Researcher: The target is a putative heat shock protein 15 (HSP15) from Erythrobacteraceae, possibly just one domain of it.

Target sequence: MNSTSGEEGTMRLDRLLVFLRFARTRSIAKAMILSGRMRLNSTRITKISCEVGVGDVLTLAYRGEICVARIEKLPDRRLSPSEAERAWSRMA

Starting minibinder: MKDLLKEFERILKELEAEYYNNTTKALSGFLKSLKKLNKKRENGEKLSKDDKEDLQQFYDVVKGMAENDEKYKEIYEVMKKIVKIFQAQ

A model of the two together, with the target as the first chain:
Amino acid sequence: MNSTSGEEGTMRLDRLLVFLRFARTRSIAKAMILSGRMRLNSTRITKISCEVGVGDVLTLAYRGEICVARIEKLPDRRLSPSEAERAWSRMA
Amino acid sequence: MKDLLKEFERILKELEAEYYNNTTKALSGFLKSLKKLNKKRENGEKLSKDDKEDLQQFYDVVKGMAENDEKYKEIYEVMKKIVKIFQAQ
Repeated sequence: MNSTSGEEGTMRLDRLLVFLRFARTRSIAKAMILSGRMRLNSTRITKISCEVGVGDVLTLAYRGEICVARIEKLPDRRLSPSEAERAWSRMA
Repeated sequence: MKDLLKEFERILKELEAEYYNNTTKALSGFLKSLKKLNKKRENGEKLSKDDKEDLQQFYDVVKGMAENDEKYKEIYEVMKKIVKIFQAQ
């Protein structure tokens, strides 16, 4: 049988934002996407059906600042704060 | 604060009359949360770390909406005033 890598998959951005603790709820995550303040790989995104994979770069407002985050892994559940810190890396 | 929350709700109702979508649903959720935070303030409770993070996130989202669509500019101005009051304490 073949193997499946999480690095080849994608997931809904609104779920990723919650699981990595960028947003407390899916409703907030969807609002963040619709607000027009987010970029995925330098492209402005507004579509809530948007998906994201490992290696993608998000630009978002986080804790009052602009955060540029590279996604290091796709979580399958809401992570603890320490786990979430290891799932992405700040580029700027 | 109660007057600002009433103004937020009035503007939201006007937006909902024209634009029923995920954005106005999120604003309704923000209003519900802001009312809960105001109840804590009226009772003399300090906002928790989570409460402060939520408030900042609501602000950032509404700011983005207004930056990209003029129809959200009025509710953003009200949100700024609400956040200022919470931050003063």

How does this design sit?

Modeller: Every structure and effect here is computed from predictions, and none is measured. The binder leans on its third helix. Its Asp50 and Asp54 form salt bridges with target Arg24, Gln57 hydrogen-bonds to the backbone of target Phe22, and Phe58 and Val61 cover target Ile28, Ala31 and Met32. In the following loop, binder Glu67 pairs with target Arg37, and Asn68 hydrogen-bonds to target Ser35 and Arg44.

Researcher: What does the first trial, N38Q, do?

Modeller: Predicted binding is essentially unchanged. Neither amide at this second-helix position keeps hold of the target. Elsewhere, binder Lys49 comes near the like-charged target Arg63, with no evident cost. The starting design remains the parent sequence.

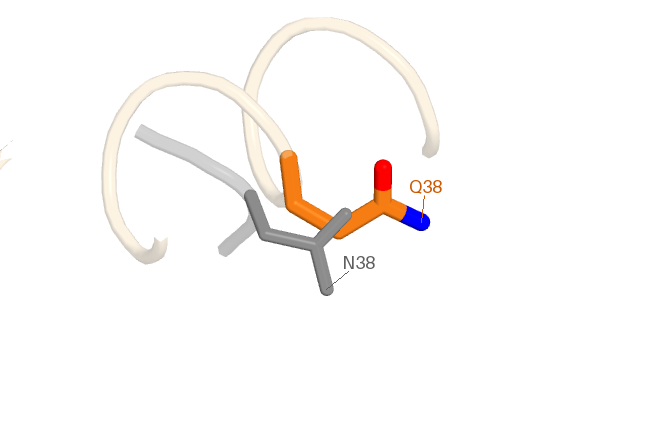
N38Q, with no target residue near enough to draw; close-ups show the old side chain in gray, the new in orange and target residues in blue. The close-ups each come from a single predicted structure, whose polar contacts are dashed; some don't hold up in repeat predictions, and the text doesn't count them.

Researcher: And Q56E, on the third helix?

Modeller: It leaves predicted binding about the same. Gln56 rests against target Gly64, while glutamate hydrogen-bonds to that residue's backbone. The exchange seems even, and the mutation is not kept.

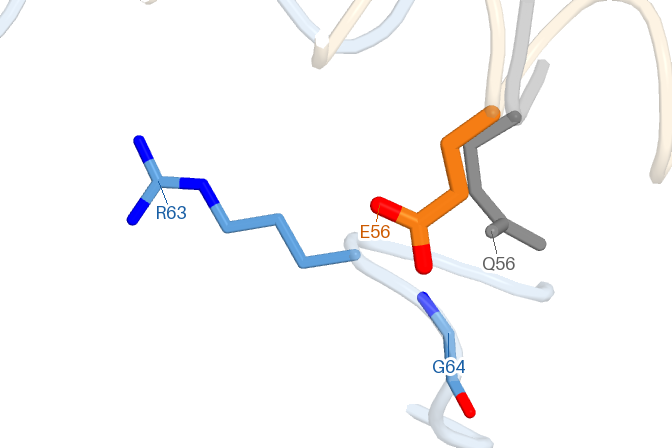
Q56E beside target Arg63 and Gly64.

Researcher: What about K25L+G64P?

Modeller: The pair is predicted to strengthen binding greatly, and the pose shifts. Binder Lys25 has no steady partner, but Leu25 lies against target Leu34. Binder Gly64 only grazes target Ser35 and Arg37, whereas Pro64 sits against Arg37. The binder's Asn22 and Ala26 also reach Leu34, and Asn22 hydrogen-bonds to the backbone of target Thr46, though binder Asn68 loses its bond to Ser35. Recruiting the second helix around a hydrophobic residue plausibly helps, but neither mutation can be credited alone. Both enter the parent sequence.

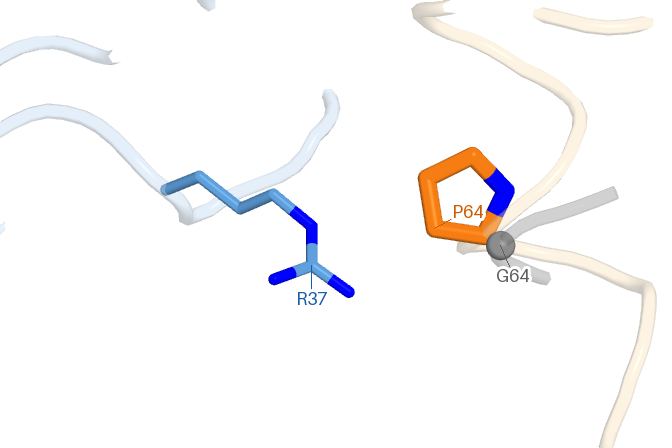
G64P by target Arg37, with the old binder laid onto the new pose.

Researcher: How does F58I fare?

Modeller: It is predicted to destabilize the complex severely. Binder Phe58 spans target Ser27, Ile28 and Ala31, and with isoleucine no reliable pose emerges. A shorter, branched side chain probably cannot cover that helical surface as the ring does.

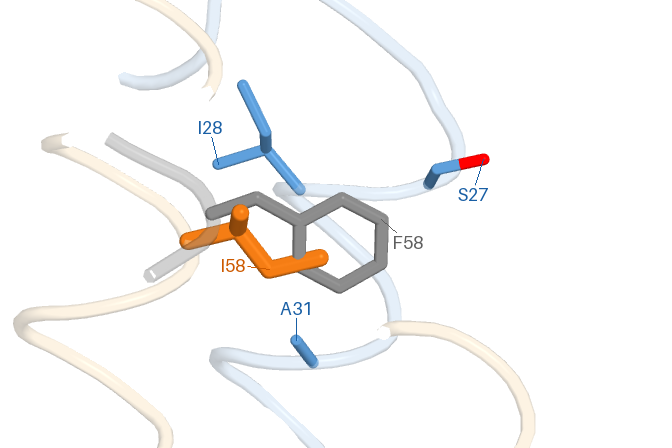
F58I facing target Ser27, Ile28 and Ala31.

Researcher: And A26K+F58M?

Modeller: Predicted binding is greatly reduced. Binder Ala26 fits against target Ala31 and Leu34, a nonpolar spot that seems ill suited to a long, charged lysine, and methionine removes the ring at 58. The binder's placement becomes uncertain, and either mutation could be responsible.

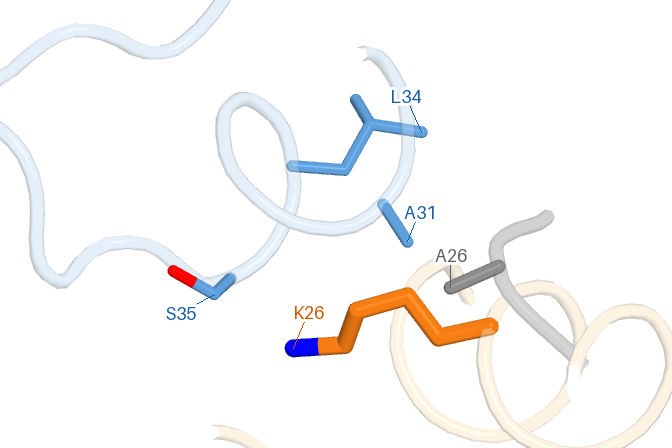
A26K near target Ala31, Leu34 and Ser35.

Researcher: What happens with Q57F+F58L?

Modeller: Together they are predicted to weaken binding sharply, leaving no trustworthy pose. Binder Gln57 hydrogen-bonds to the backbone of target Phe22 and Arg24 and lies along Arg24 and Ile28. Phenylalanine cannot supply those bonds, and leucine offers less surface than Phe58. This trial cannot separate the effects.

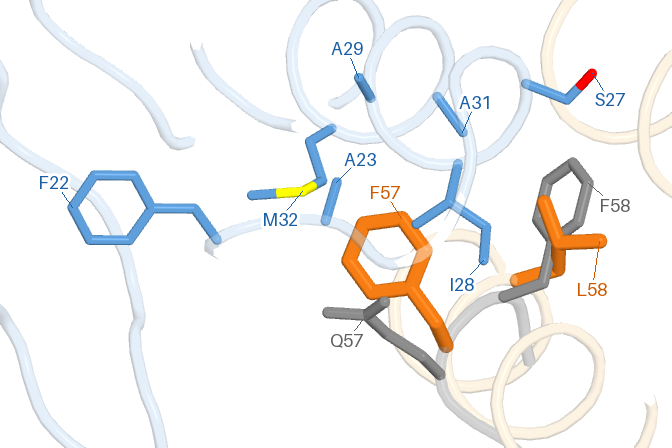
Q57F+F58L laid onto the earlier pose, with target Phe22, Ala23, Ser27, Ile28, Ala29, Ala31 and Met32.

Researcher: What does L31Y do in the second helix?

Modeller: It is predicted to boost binding. Neither leucine nor tyrosine at binder position 31 makes lasting contact with the target, so the contacts do not explain the gain. Tyr31 joins the parent sequence.

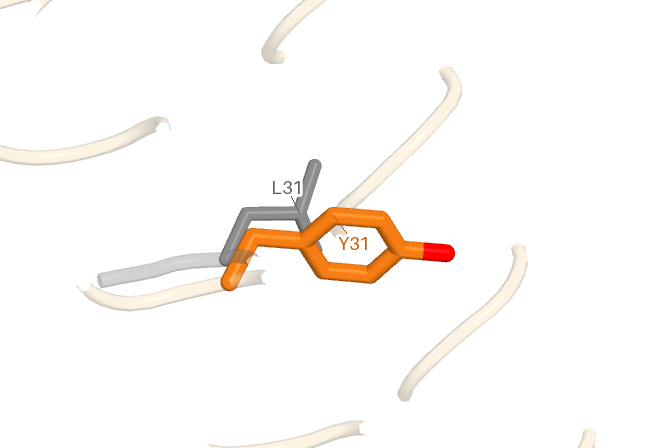
L31Y, with no target residue close enough to be drawn.

Researcher: And N22F, in the same helix?

Modeller: This is predicted to diminish binding greatly. Binder Asn22 touches target Leu34 and hydrogen-bonds to the backbone of target Thr46. Phenylalanine touches both but loses the bond, and binder Ala26 parts from target Ala31. Added nonpolar surface apparently cannot replace a well-placed amide.

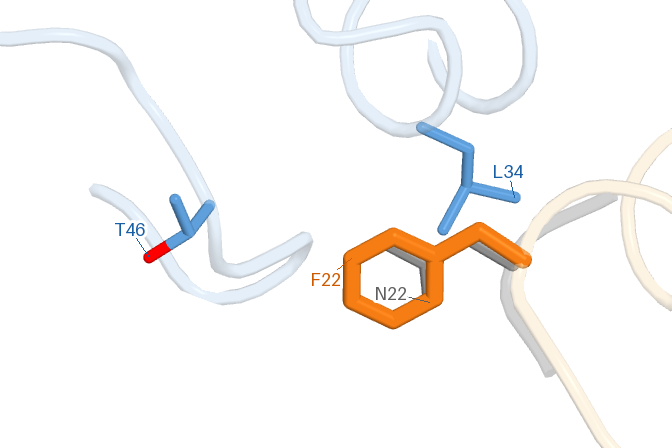
N22F beside target Leu34 and Thr46.

Researcher: What comes of L25Y?

Modeller: Predicted binding is about level. Tyrosine lies against target Leu34 just as leucine does, suggesting that either bulky side chain can provide the cover. The parent sequence keeps Leu25.

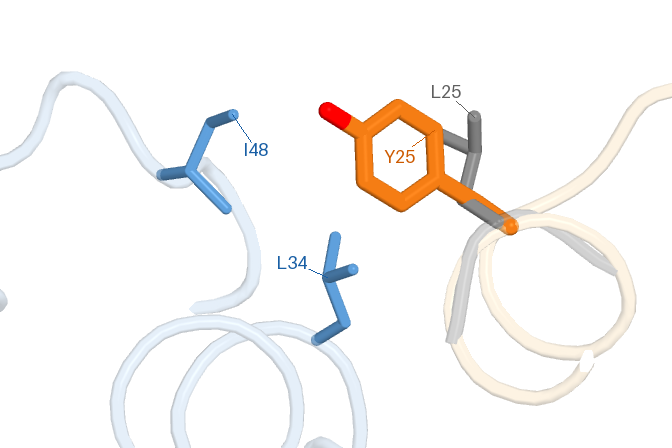
L25Y near target Leu34 and Ile48.

Researcher: What about Q57F alone?

Modeller: It is predicted to weaken binding drastically. Even with binder Phe58 intact, the complex has no dependable arrangement. That points to the glutamine's bonds with the backbone of target Phe22 and Arg24 as an anchor, though the ring's bulk may also interfere.

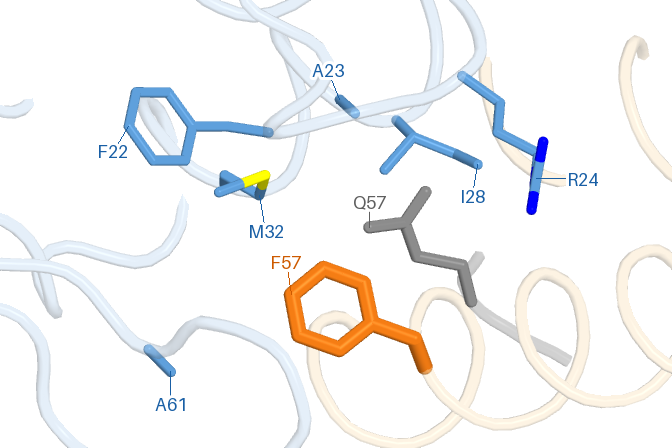
Q57F among target Phe22, Ala23, Arg24, Ile28, Met32 and Ala61.

Researcher: How does E53Q+V61T turn out?

Modeller: Predicted binding is much reduced. Binder Glu53 lies against target Arg24 and forms a salt bridge, while neutral glutamine holds no steady contact. Thr61 still meets target Ala31 and Met32, as valine does, but brings a hydroxyl to a nonpolar patch. Binder Ala26 also loses target Ala31. The missing charge, the added polarity or both could be the cause.

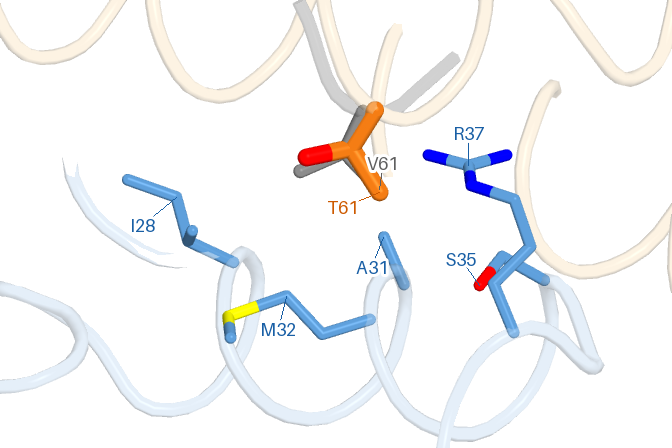
V61T with target Ile28, Ala31, Met32, Ser35 and Arg37.

Researcher: And D60Y?

Modeller: It is predicted to destabilize the complex badly, and the binder finds no convincing position. Its Asp60 has no steady target partner in the parent sequence, so lost contacts cannot account for this.

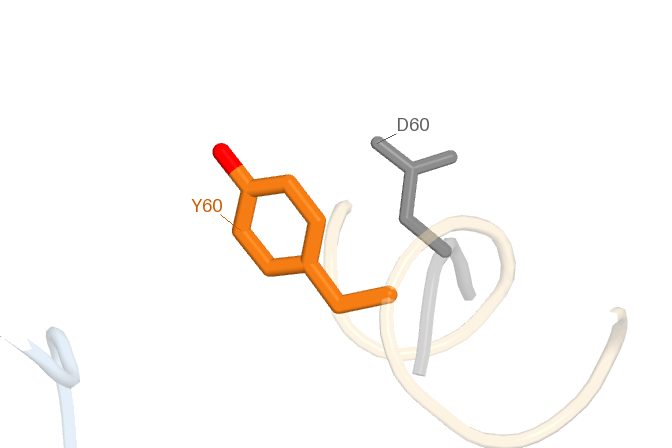
D60Y laid onto the earlier pose, with no target residue near enough to draw.

Researcher: What is the effect of A26F+E53R?

Modeller: The combination is predicted to diminish binding steeply, with no credible pose. Phenylalanine may crowd the spot where binder Ala26 meets target Ala31, and arginine replaces Glu53's salt bridge with a charge that should repel target Arg24. Their shares of the loss are unknown.

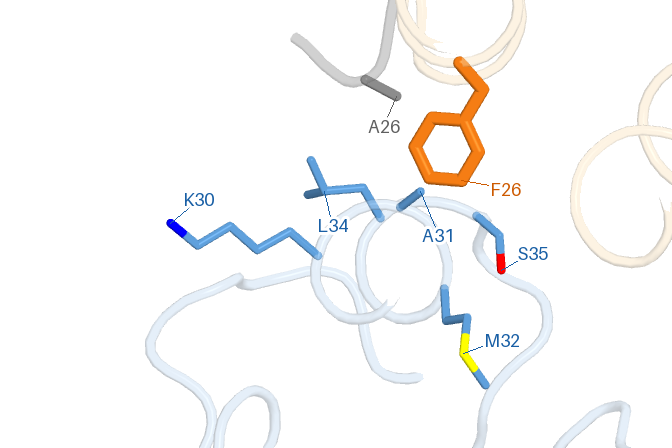
A26F near target Lys30, Ala31, Met32, Leu34 and Ser35.

Researcher: And A17K+P64G?

Modeller: Predicted binding is greatly reduced, and the pose becomes doubtful. Binder Ala17, in the first helix, has no regular contact with the target, while Pro64 rests against target Arg37. Returning to glycine gives up that ring and loosens the backbone, a plausible cause, though the lysine may contribute.

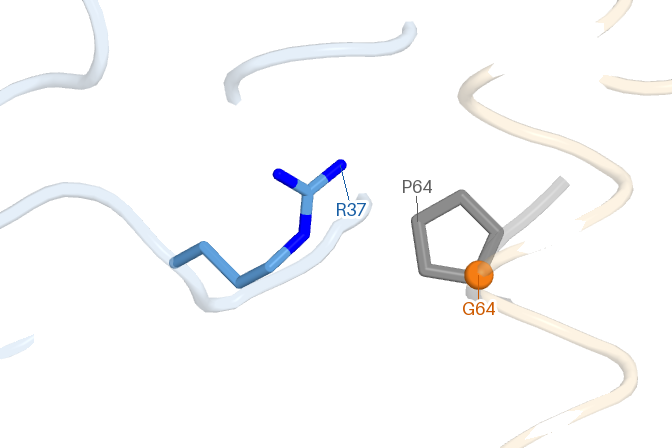
P64G by target Arg37, with the variant laid onto the earlier pose.

Researcher: What does D54N do?

Modeller: Predicted binding is improved. Binder Asp54 forms a salt bridge with target Arg24; asparagine stays against that arginine and hydrogen-bonds to it instead. With binder Asp50 and Glu53 nearby, a neutral partner may ease the crowding of negative charge. Asn54 is carried into the parent sequence.

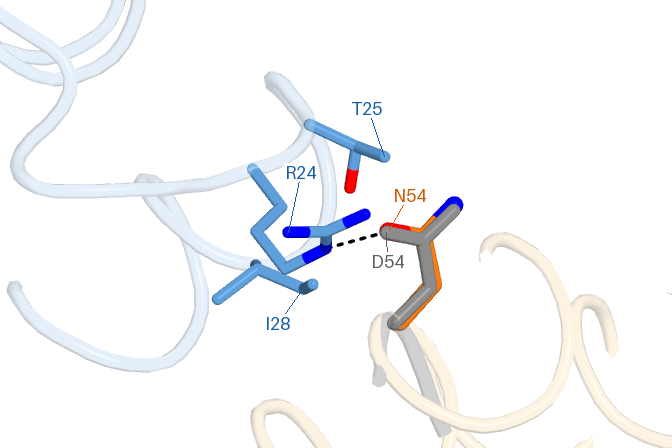
D54N beside target Arg24, Thr25 and Ile28.

Researcher: What about N54L+M65H?

Modeller: These mutations are predicted to weaken binding heavily, and no pose can be relied on. Leucine cannot keep Asn54's hydrogen bond to target Arg24, and histidine replaces the flexible Met65, which lies against target Ser35, with a stiffer, polar ring. Either might upset the fit.

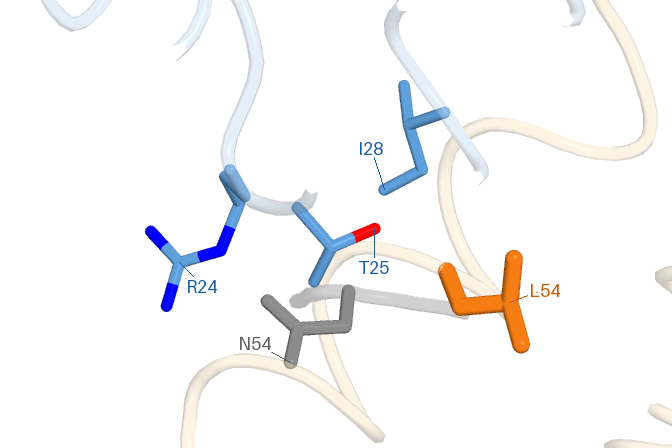
N54L laid onto the earlier pose, with target Arg24, Thr25 and Ile28.

Researcher: And P64E?

Modeller: It is predicted to destabilize the complex greatly. Binder Pro64 nestles against target Arg37 and hydrogen-bonds to it through the backbone. Glutamate could in principle pair with arginine, yet no well-defined pose results. Proline's shape and rigidity seem to matter more here than complementary charge.

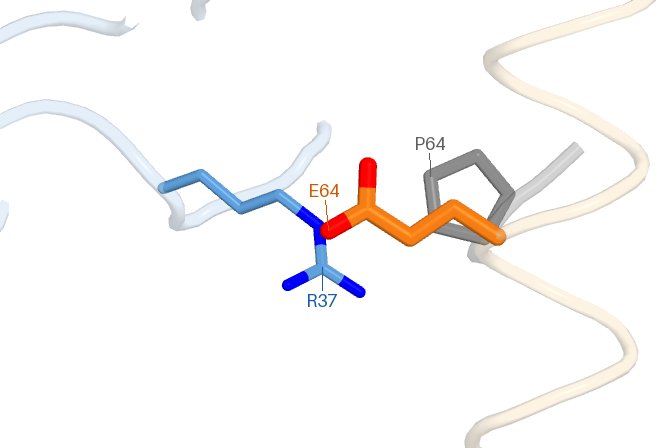
P64E by target Arg37, with the variant laid onto the earlier pose.

Researcher: How does N22F fare now that the parent sequence has Asn54?

Modeller: Predicted binding is again far lower. The ring touches target Leu34 and Thr46 but forfeits Asn22's hydrogen bond to the Thr46 backbone. The same loss in both backgrounds supports a need for that polar contact.

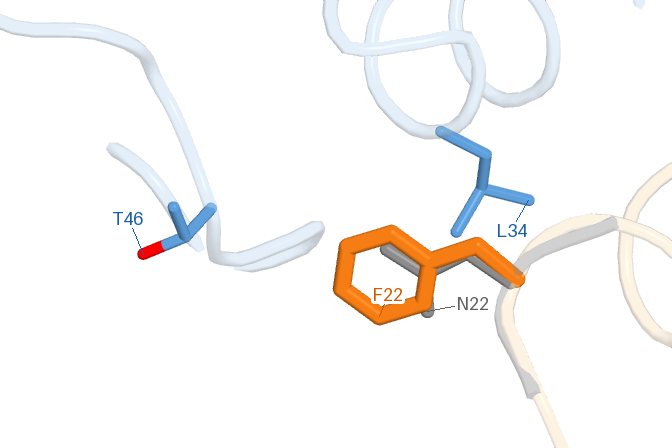
N22F in the Asn54 background, beside target Leu34 and Thr46.

Researcher: Which design is best overall?

Modeller: The one carrying K25L+L31Y+D54N+G64P. It has a confidently modelled interface and is predicted to bind far more strongly than the start.

Final sequence: MKDLLKEFERILKELEAEYYNNTTLALSGFYKSLKKLNKKRENGEKLSKDDKENLQQFYDVVKPMAENDEKYKEIYEVMKKIVKIFQAQ

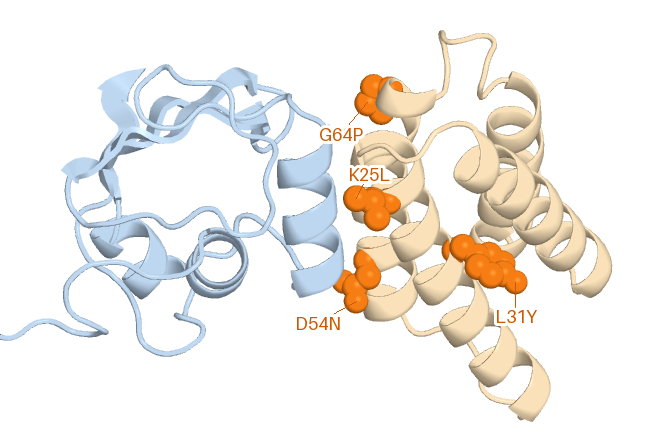
The final complex, with the target pale blue, the binder pale orange and side chains that differ from the start as orange spheres.

Researcher: So what does this target want from a binder?

Modeller: The predictions favor nonpolar cover for the target helix running from Ser27 to Ser35. On the binder, that means Phe58 over target Ile28 and Ala31, Val61 against Ala31 and Met32, leucine or tyrosine at 25 against Leu34, and a small Ala26 alongside. Binder Met65 meets target Ser35, and the rigid Pro64 meets target Arg37.

Around that patch, they favor precise polar contacts. Binder Asn22 and Gln57 supply amides that bond to the target's backbone, while target Arg24 is met by acidic Asp50 and Glu53 and neutral Asn54. Binder Tyr31 and Asp60 are also preferred, for reasons the contacts leave open.

They disfavor phenylalanine at binder positions 22 and 57, isoleucine at 58, glutamate at 64 and tyrosine at 60. Enlarging Ala26, removing the charge at 53, making 61 polar and replacing Asn54 with leucine or Met65 with histidine also look risky, although that evidence comes only from paired mutations.